How do you grip a protein along the edge of a β-sheet? At this site on the inhibitor of cysteine peptidase from Arthrobacter, backbone groups need hydrogen-bond partners, while acidic side chains sit among greasy ones and a proline-containing loop lies alongside. A binder has to accommodate all of them at once.

The target's sequence is: MPVHVITVKSGELFIIELPANPSTGYQWSVVDVPHALELVEEHFTPAITGTTAAGVPAAVGSGGIHTFNFMANGTGEVEIQFDLKRVWESEAIERRKFTVLVS

The starting design, a 73-residue minibinder, is: GRTEIIEVEYRGRVYRVPANVRDDPDGGRRYFSFNFLGIDWWRSRNLRARRRGRFVPFRLADGSVLRAYYSLN

Predicted structure:
């Protein structure tokens, strides 16, 4: 699992993007949002390779990108963990951690 | 949930699209989903965030954006 470090100034927004395939029933969720951060919104963007000559989007394989938008409200170093699991299950099949340095 | 007609701006044009809208039982989040161009799109907004009404587009891999305007914009 790659470890990512994000640097942001307090009062600024930042994003975390995770590859996702919601047709599998597995969904990313944030485990705990540190008090220095606030989850503003999240959304899913399907994978699209481009358009046909008629302007119709063409799919790119399966899935897309799950985006999380956060506000940095405090200062210091915090960690965010994301779990990939089905909503009814307690055990994640994949976990991702990000370190956020808020100045 | 309920159906809300939203405006979707994509590649310089605006479309009127039905969206399913649902709120969490505790009122903290509002979920939107819609089908546009044969593809399912969805978003969840934190209604308790300090920056309520923050507009965030869908950014596609080719650099284009899709903007969905719903009742909280």
């Amino acid at each position: 699992m790659p470890v990512h470090v994000i640097t942001v100034k307090s009062g600024e927004l930042f994003i975390i993007e995770l590859p996702a395939n919601p047709s599998t029933g597995y969904q990313w969720s944030v485990v705990d949002v540190p008090h220095a951060l606030e989850l503003v919104e999240e959304h899913f963007t399907p994978a699209i390779t481009g358009t046909t000559a008629a302007g119709v989007p063409a799919a790119v394989g399966s899935g897309g990108i799950h985006t999380f938008n956060f506000m940095a409200n405090g200062t210091g170093e915090v960690e965010i963990q994301f779990d990939l699991k089905r909503v009814w299950e307690s055990e994640a099949i994949e976990r991702r951690k990000f370190t956020v340095l808020v100045s | 949930g309920r159906t809300e007609i939203i405006e979707v701006e994509y590649r310089g044009r605006v479309y009127r699209v039905p969206a399913n809208v649902r709120d969490d039982p505790d009122g903290g989040r509002r979920y939107f989903s819609f089908n546009f161009l044969g593809i399912d799109w969805w978003r969840s907004r934190n209604l308790r965030a300090r920056r309520r009404g923050r507009f965030v587009p869908f950014r596609l891999a080719d650099g284009s954006v899709l903007r969905a305007y719903y009742s909280l914009n």

Every structure here, and every gain, loss or tie, is a computed estimate rather than a measurement. Each trial makes swaps in the working design, meaning the best binder so far.

## Trial 1: Y10E+L37F

The binder's Leu37, in a loop, rests against target Pro57, which Tyr10 on its first strand only grazes. What is the expected effect of Y10E+L37F on binding?

It is expected to diminish binding sharply. The variant has no reliably modelled position on the target, so contacts cannot tell us whether the new charge or the larger ring is responsible.

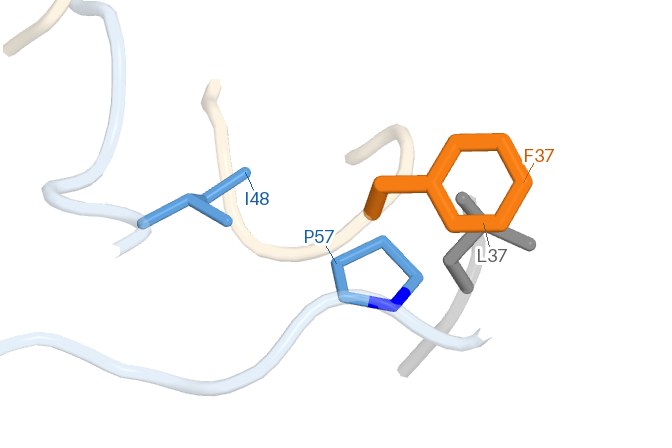
L37F overlaid on the earlier pose near target Ile48 and Pro57, with the old side chain gray, the new one orange and target residues blue. The close-ups each come from a single predicted structure, whose polar contacts are dashed; the discussion ignores those that don't recur across predictions.

## Trial 2: I39Q+F58A

Binder Ile39, on strand 4, touches target Pro46 and Ile48, while Phe58, on strand 5, covers target His43, Phe44 and Thr45. Would I39Q+F58A be expected to raise or lower binding?

Lower it, most likely, and by a lot. No convincing complex emerges. Both swaps remove hydrophobic surface from the interface, a plausible cost that cannot be divided between them.

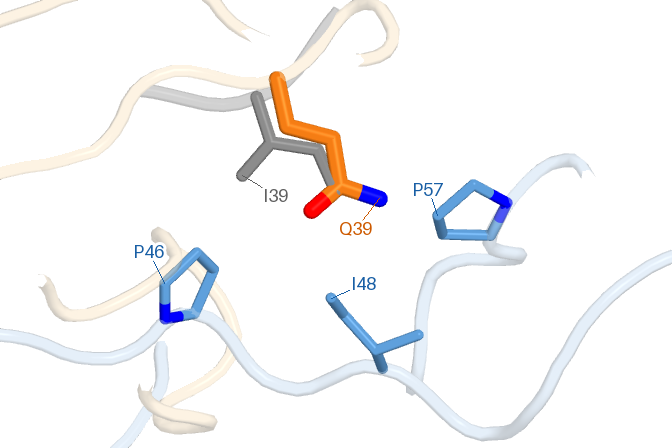
I39Q placed on the earlier pose beside target Pro46, Ile48 and Pro57.

## Trial 3: W42I+R51F

Consider W42I+R51F. On binder strand 4, Trp42 pairs its backbone with target Phe44 and lies against target Glu42, His43, Phe44 and His66. The binder's loop residue Arg51 meets target Met71. Does the pair raise, lower or preserve binding?

It lowers predicted binding greatly, leaving no dependable pose. Isoleucine probably cannot replace the broad indole ring, though the loop swap may also contribute.

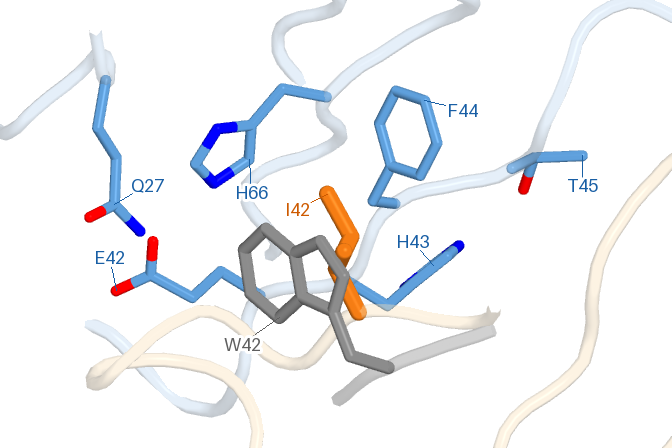
W42I superimposed on the earlier pose near target Glu42, His43, Phe44 and His66.

## Trial 4: R43I+R45V

On binder strand 4, Arg43 forms a salt bridge with target Glu41 and leans on target His43. Nearby, binder Arg45 brushes target Val40 and Glu41. What should we expect from R43I+R45V?

It is expected to enhance binding, and both swaps join the working design. The new Ile43 only skims target Glu42 and His43, and Val45 keeps the same faint contacts. That does not explain the gain, but β-branched residues favor strands and may steady this one.

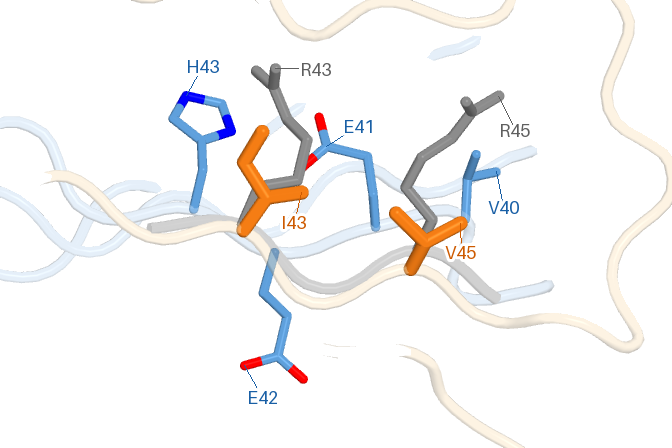
R43I+R45V opposite target Val40, Glu41, Glu42 and His43.

## Trial 5: V45W+F58H

Binder Val45 hardly reaches target Val40 and Glu41, whereas Phe58 lies across target His43 through Thr45. Relative to the working design, would V45W+F58H raise or lower binding?

Lower it, the prediction says. Yet Trp45 now presses on target Val40 and Glu41, and His58 hydrogen-bonds to target Thr45 and the Phe44 backbone. Those bonds may not repay the cost of stripping water from a more polar ring.

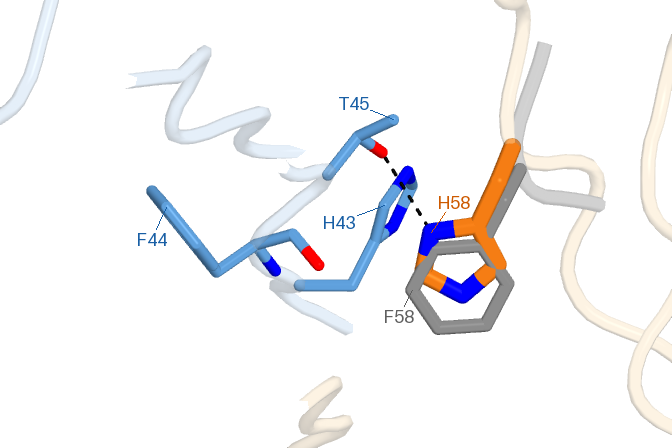
F58H beside target His43, Phe44 and Thr45.

## Trial 6: N46L+L60M

Take N46L+L60M. Asn46, on binder strand 4, pairs with target Val40 and also hydrogen-bonds to the target's Leu39 backbone. Leu60, on strand 5, touches target Ile48. Does binding rise, fall or hold?

It is predicted to fall. Met60 keeps its contact and Leu46 keeps the pairing, but the Leu39 bond disappears. Binder Arg29 also loses its salt bridge, and binder Ala49 and Arg50 lose contacts with target Glu38. This wider rearrangement may matter more than any one bond.

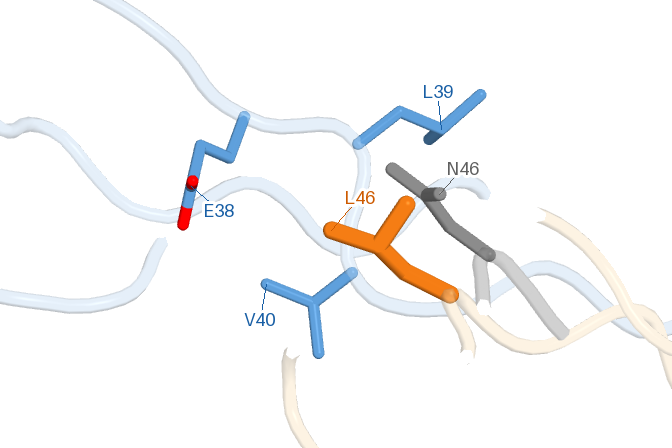
N46L next to target Glu38, Leu39 and Val40.

## Trial 7: S33D+S44I

Binder Ser33, on strand 3, has no lasting contact with the target, and Ser44, on strand 4, pairs backbones with target Glu42. What effect should S33D+S44I have?

It is expected to strengthen binding, and the pair is carried forward. Ile44 keeps the backbone bond and adds packing against target Glu42, while Asp33 still makes no steady contact. Even glutamate has a carbon stem to lean on, which may explain the gain, although neither swap is tested alone.

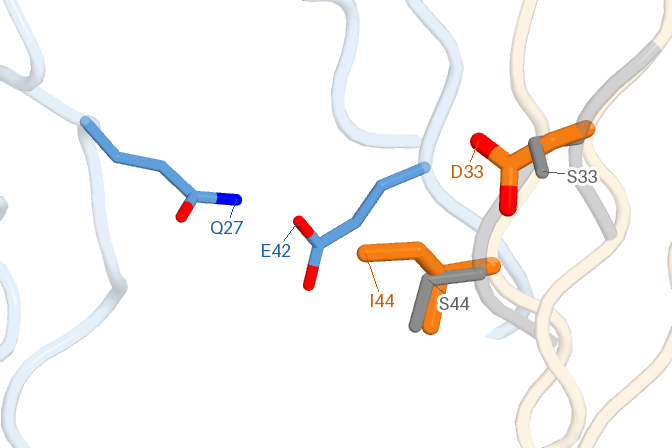
S33D+S44I with target Gln27 and Glu42.

## Trial 8: R50M+F58I

The backbone of binder loop residue Arg50 hydrogen-bonds to target Glu38, and binder Phe58 spans target His43 through Thr45. Would R50M+F58I be expected to raise or lower binding?

Lower it, most likely. Met50 merely grazes target Glu38, Ile58 misses target Phe44, and binder Ile39 and Trp41 slip off target Ile48. A branched side chain may be a poor substitute for a flat ring here.

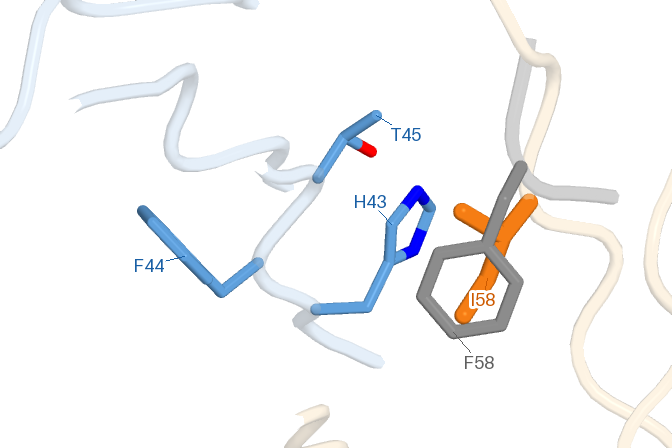
F58I with target His43, Phe44 and Thr45.

## Trial 9: R29N+A49F

Consider R29N+A49F. Binder Arg29, on strand 3, makes a salt bridge with target Glu42, and loop residue Ala49 touches target Glu38. Is binding raised, lowered or preserved?

It is predicted to be preserved, so the working design stands. The salt bridge goes, as does binder Arg50's bond to target Glu38, but Phe49 reaches target Glu38, Val40 and Met71. Added packing may offset the losses, or neither may matter much.

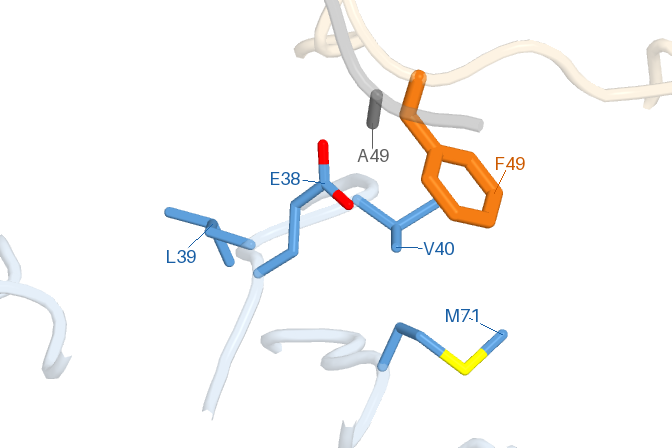
A49F among target Glu38, Leu39, Val40 and Met71.

## Trial 10: Y10F+R59K

Binder Tyr10 lightly touches target Pro57, and Arg59, on strand 5, just reaches target Ile15 and Thr45. What is the expected effect of Y10F+R59K?

Essentially none is expected, and neither swap is kept. Phe10 settles against target Pro57, while Lys59 only brushes target Thr45. These conservative swaps at the rim probably change too little to register.

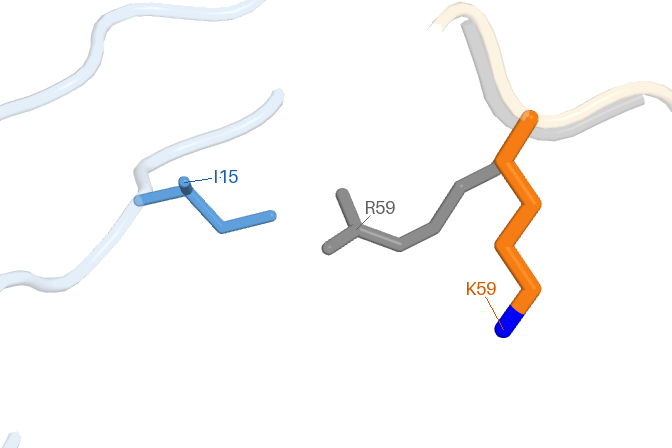
R59K shown with target Ile15.

## Trial 11: A49L+F58Y

Binder Ala49 sits against target Glu38, and binder Phe58 against target His43, Phe44 and Thr45. Would A49L+F58Y raise or lower binding relative to the working design?

Lower it steeply, according to the prediction, with no trustworthy pose to inspect. Tyrosine's extra hydroxyl may fit badly. Position 49 has already accepted a bulky residue, which points suspicion at Tyr58 without clearing Leu49.

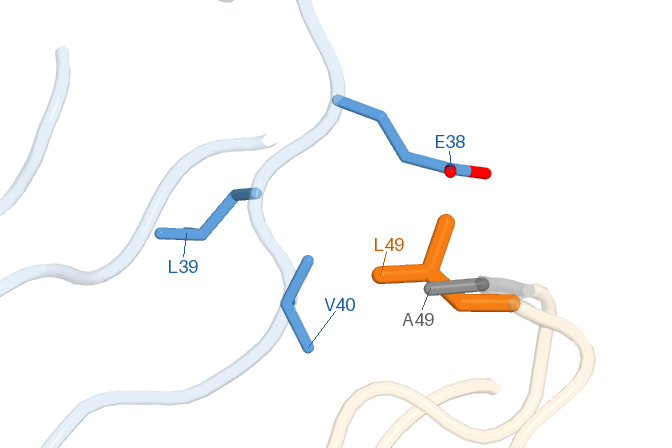
A49L laid over the earlier pose near target Glu38, Leu39 and Val40.

## Trial 12: Y10I+N46I

Now take Y10I+N46I. Binder Tyr10 skims target Pro57, and binder Asn46 bonds to the backbones of target Leu39 and Val40. Does this raise, lower or preserve binding?

It preserves computed binding, and the working design is unchanged. Ile10 rests on target Pro57. Ile46 still pairs with target Val40 and trades the Leu39 hydrogen bond for packing, suggesting that this bond is replaceable.

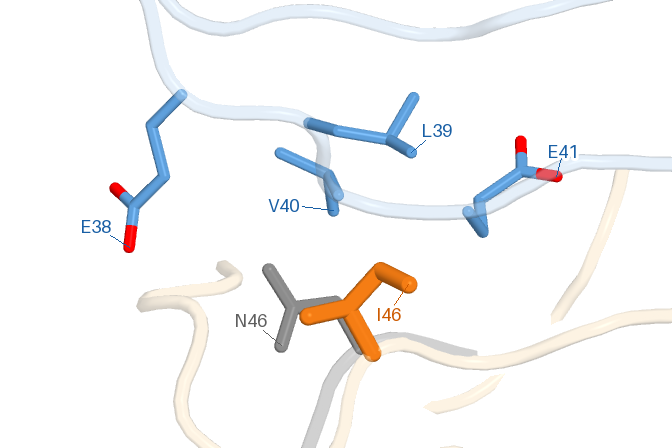
N46I alongside target Glu38, Leu39, Val40 and Glu41.

## Trial 13: V45F+N46L

Binder Val45 makes glancing contact with target Val40 and Glu41, while its neighbor Asn46 bonds to target Leu39 and Val40. What should V45F+N46L do?

It is expected to diminish binding severely. Phe45 lies on target Glu41, and Leu46 touches target Leu39 and Val40 with its backbone pairing intact, so the contacts offer little explanation. Leucine at 46 has now featured in two setbacks, and may suit this strand less than isoleucine does.

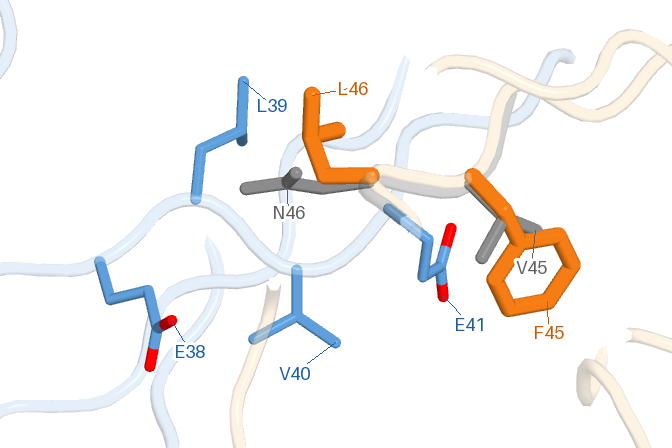
V45F+N46L across from target Glu38, Leu39, Val40 and Glu41.

## Trial 14: W42H+I43G

Binder Trp42 spreads over target Glu42, His43, Phe44 and His66, whereas binder Ile43 scarcely meets target Glu42 and His43. Would W42H+I43G be expected to raise or lower binding?

Lower it, most likely, and substantially. Binder His42 retains the backbone bond to target Phe44 but none of tryptophan's packing, and binder Phe58 loses target Thr45. The smaller ring is a likely cause, and flexible glycine may also loosen the strand.

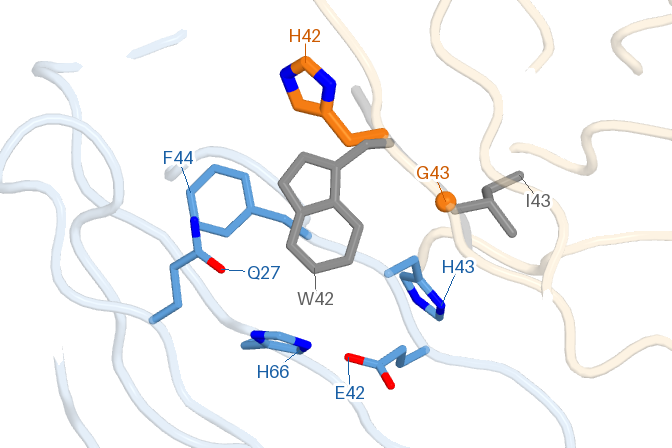
W42H+I43G near target Glu42, His43, Phe44 and His66.

## Trial 15: V56S+F58L

Consider V56S+F58L, both on binder strand 5. Val56 contacts target Glu41 and His43, and Phe58 covers target His43 through Thr45. Does binding rise, fall or hold?

It falls in the model. Ser56 hydrogen-bonds to target Glu41, but Leu58 reaches only target His43, and binder Ile39 and Trp41 lose target Ile48. Reduced nonpolar coverage seems to outweigh the new bond.

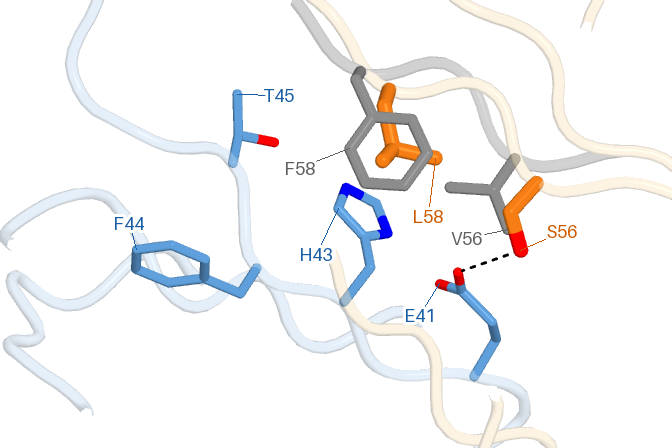
V56S+F58L facing target Glu41, His43, Phe44 and Thr45.

## Trial 16: I39R+G53V

In the working design, Ile39 nestles among target Pro46, Ile48, Pro57, Ala58 and Ala59, while binder loop residue Gly53 has no stable contact. What is the expected effect of I39R+G53V?

It is expected to enhance binding, and both swaps are adopted. Arg39 still lies against target Pro46, Ile48 and Ala59 and adds a hydrogen bond to the target's Ala47 backbone. Val53 meets target Val40, and binder Trp41 gains target Thr45. Arginine's long stem and polar tip may suit this loop, though valine could equally supply the gain.

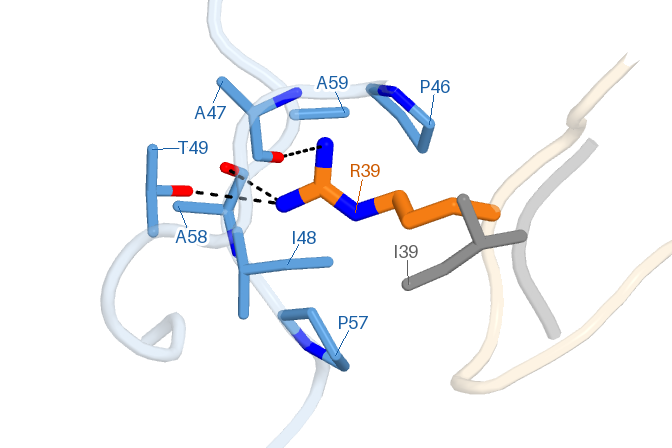
I39R among target Pro46, Ala47, Ile48 and Ala59.

## Trial 17: W41F+I44N

On binder strand 4, Trp41 touches target Thr45, Pro46 and Ile48, and Ile44 both pairs with and leans on target Glu42. Would W41F+I44N raise or lower binding?

Neither: predicted binding is about the same, and the working design stays. Phe41 loses target Ile48, Asn44 keeps only the backbone bond, and binder Arg51 picks up target Val40. The lost packing appears dispensable, which cautions against crediting Ile44 alone for the earlier gain.

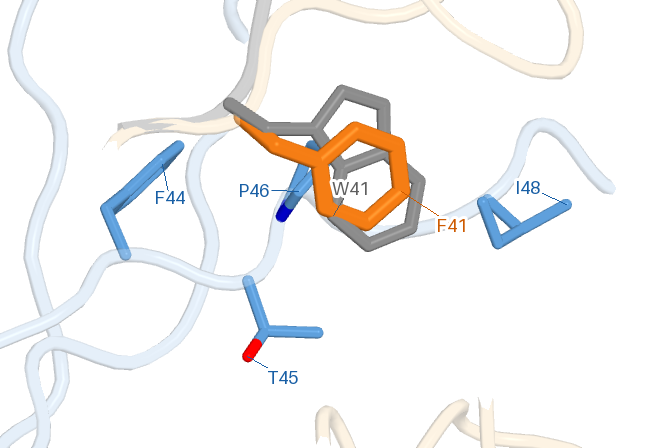
W41F beside target Phe44, Thr45, Pro46 and Ile48.

## Trial 18: R51L+V56R

Consider R51L+V56R. Binder Arg51 lies along target Leu13 and Met71, and binder Val56 against target Glu41 and His43. Does the pair raise, lower or preserve binding?

It lowers predicted binding. Arg56 gains a salt bridge to target Glu41 and a hydrogen bond to target His43, but Leu51 misses target Met71 and binder Val53 leaves target Val40. The polar gains, which compete with water, may not cover the lost packing.

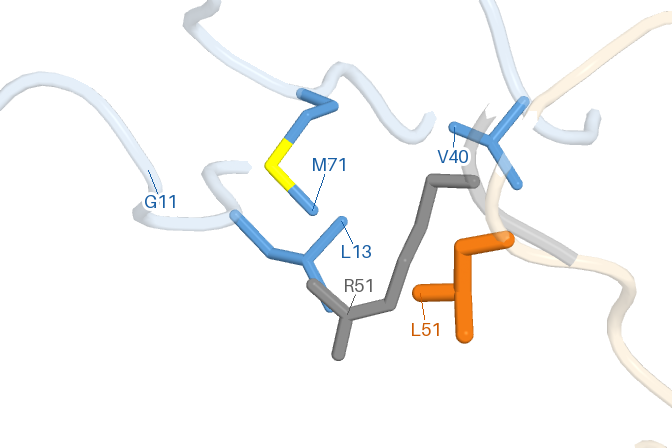
R51L near target Gly11, Leu13, Val40 and Met71.

## What this target wants

The best design carries S33D+I39R+R43I+S44I+R45V+G53V. It is predicted to bind far better than the start, through a confidently modelled interface.

Its sequence is: GRTEIIEVEYRGRVYRVPANVRDDPDGGRRYFDFNFLGRDWWIIVNLRARRRVRFVPFRLADGSVLRAYYSLN

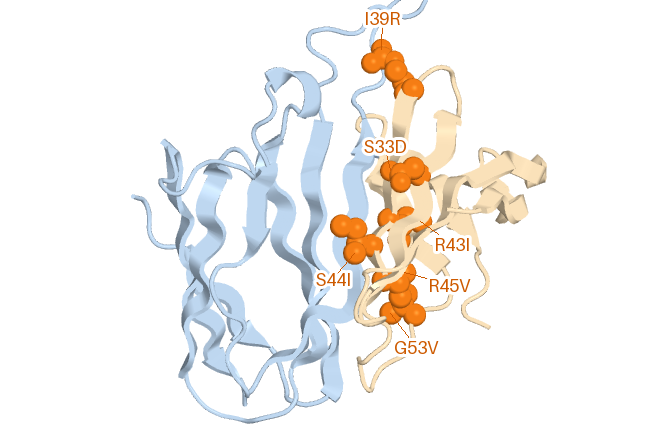
The whole final complex, with the target pale blue, the binder pale orange and side chains that differ from the start as orange spheres.

The predictions favor a binder strand that extends the target's sheet, with binder positions 42, 44 and 46 pairing with target Phe44, Glu42 and Val40. Around that pairing they favor two binder aromatics, Trp42 and Phe58. Every trial that replaces either fares worse, although always with a second swap present.

They also favor β-branched residues over arginines at binder positions 43 and 45, and Arg39 by the target's loop together with Val53 against target Val40. Binder Arg51 and Val56 seem worth keeping for their packing. There is more latitude at binder positions 41 and 44, where phenylalanine and asparagine are tolerated together, and at 46, which accepts asparagine or isoleucine.

On the same paired evidence, the predictions discourage leucine at binder position 46, large aromatics at 45 and glycine at 43. Despite the target's glutamates, they do not reward giving up close packing for an extra salt bridge or hydrogen bond.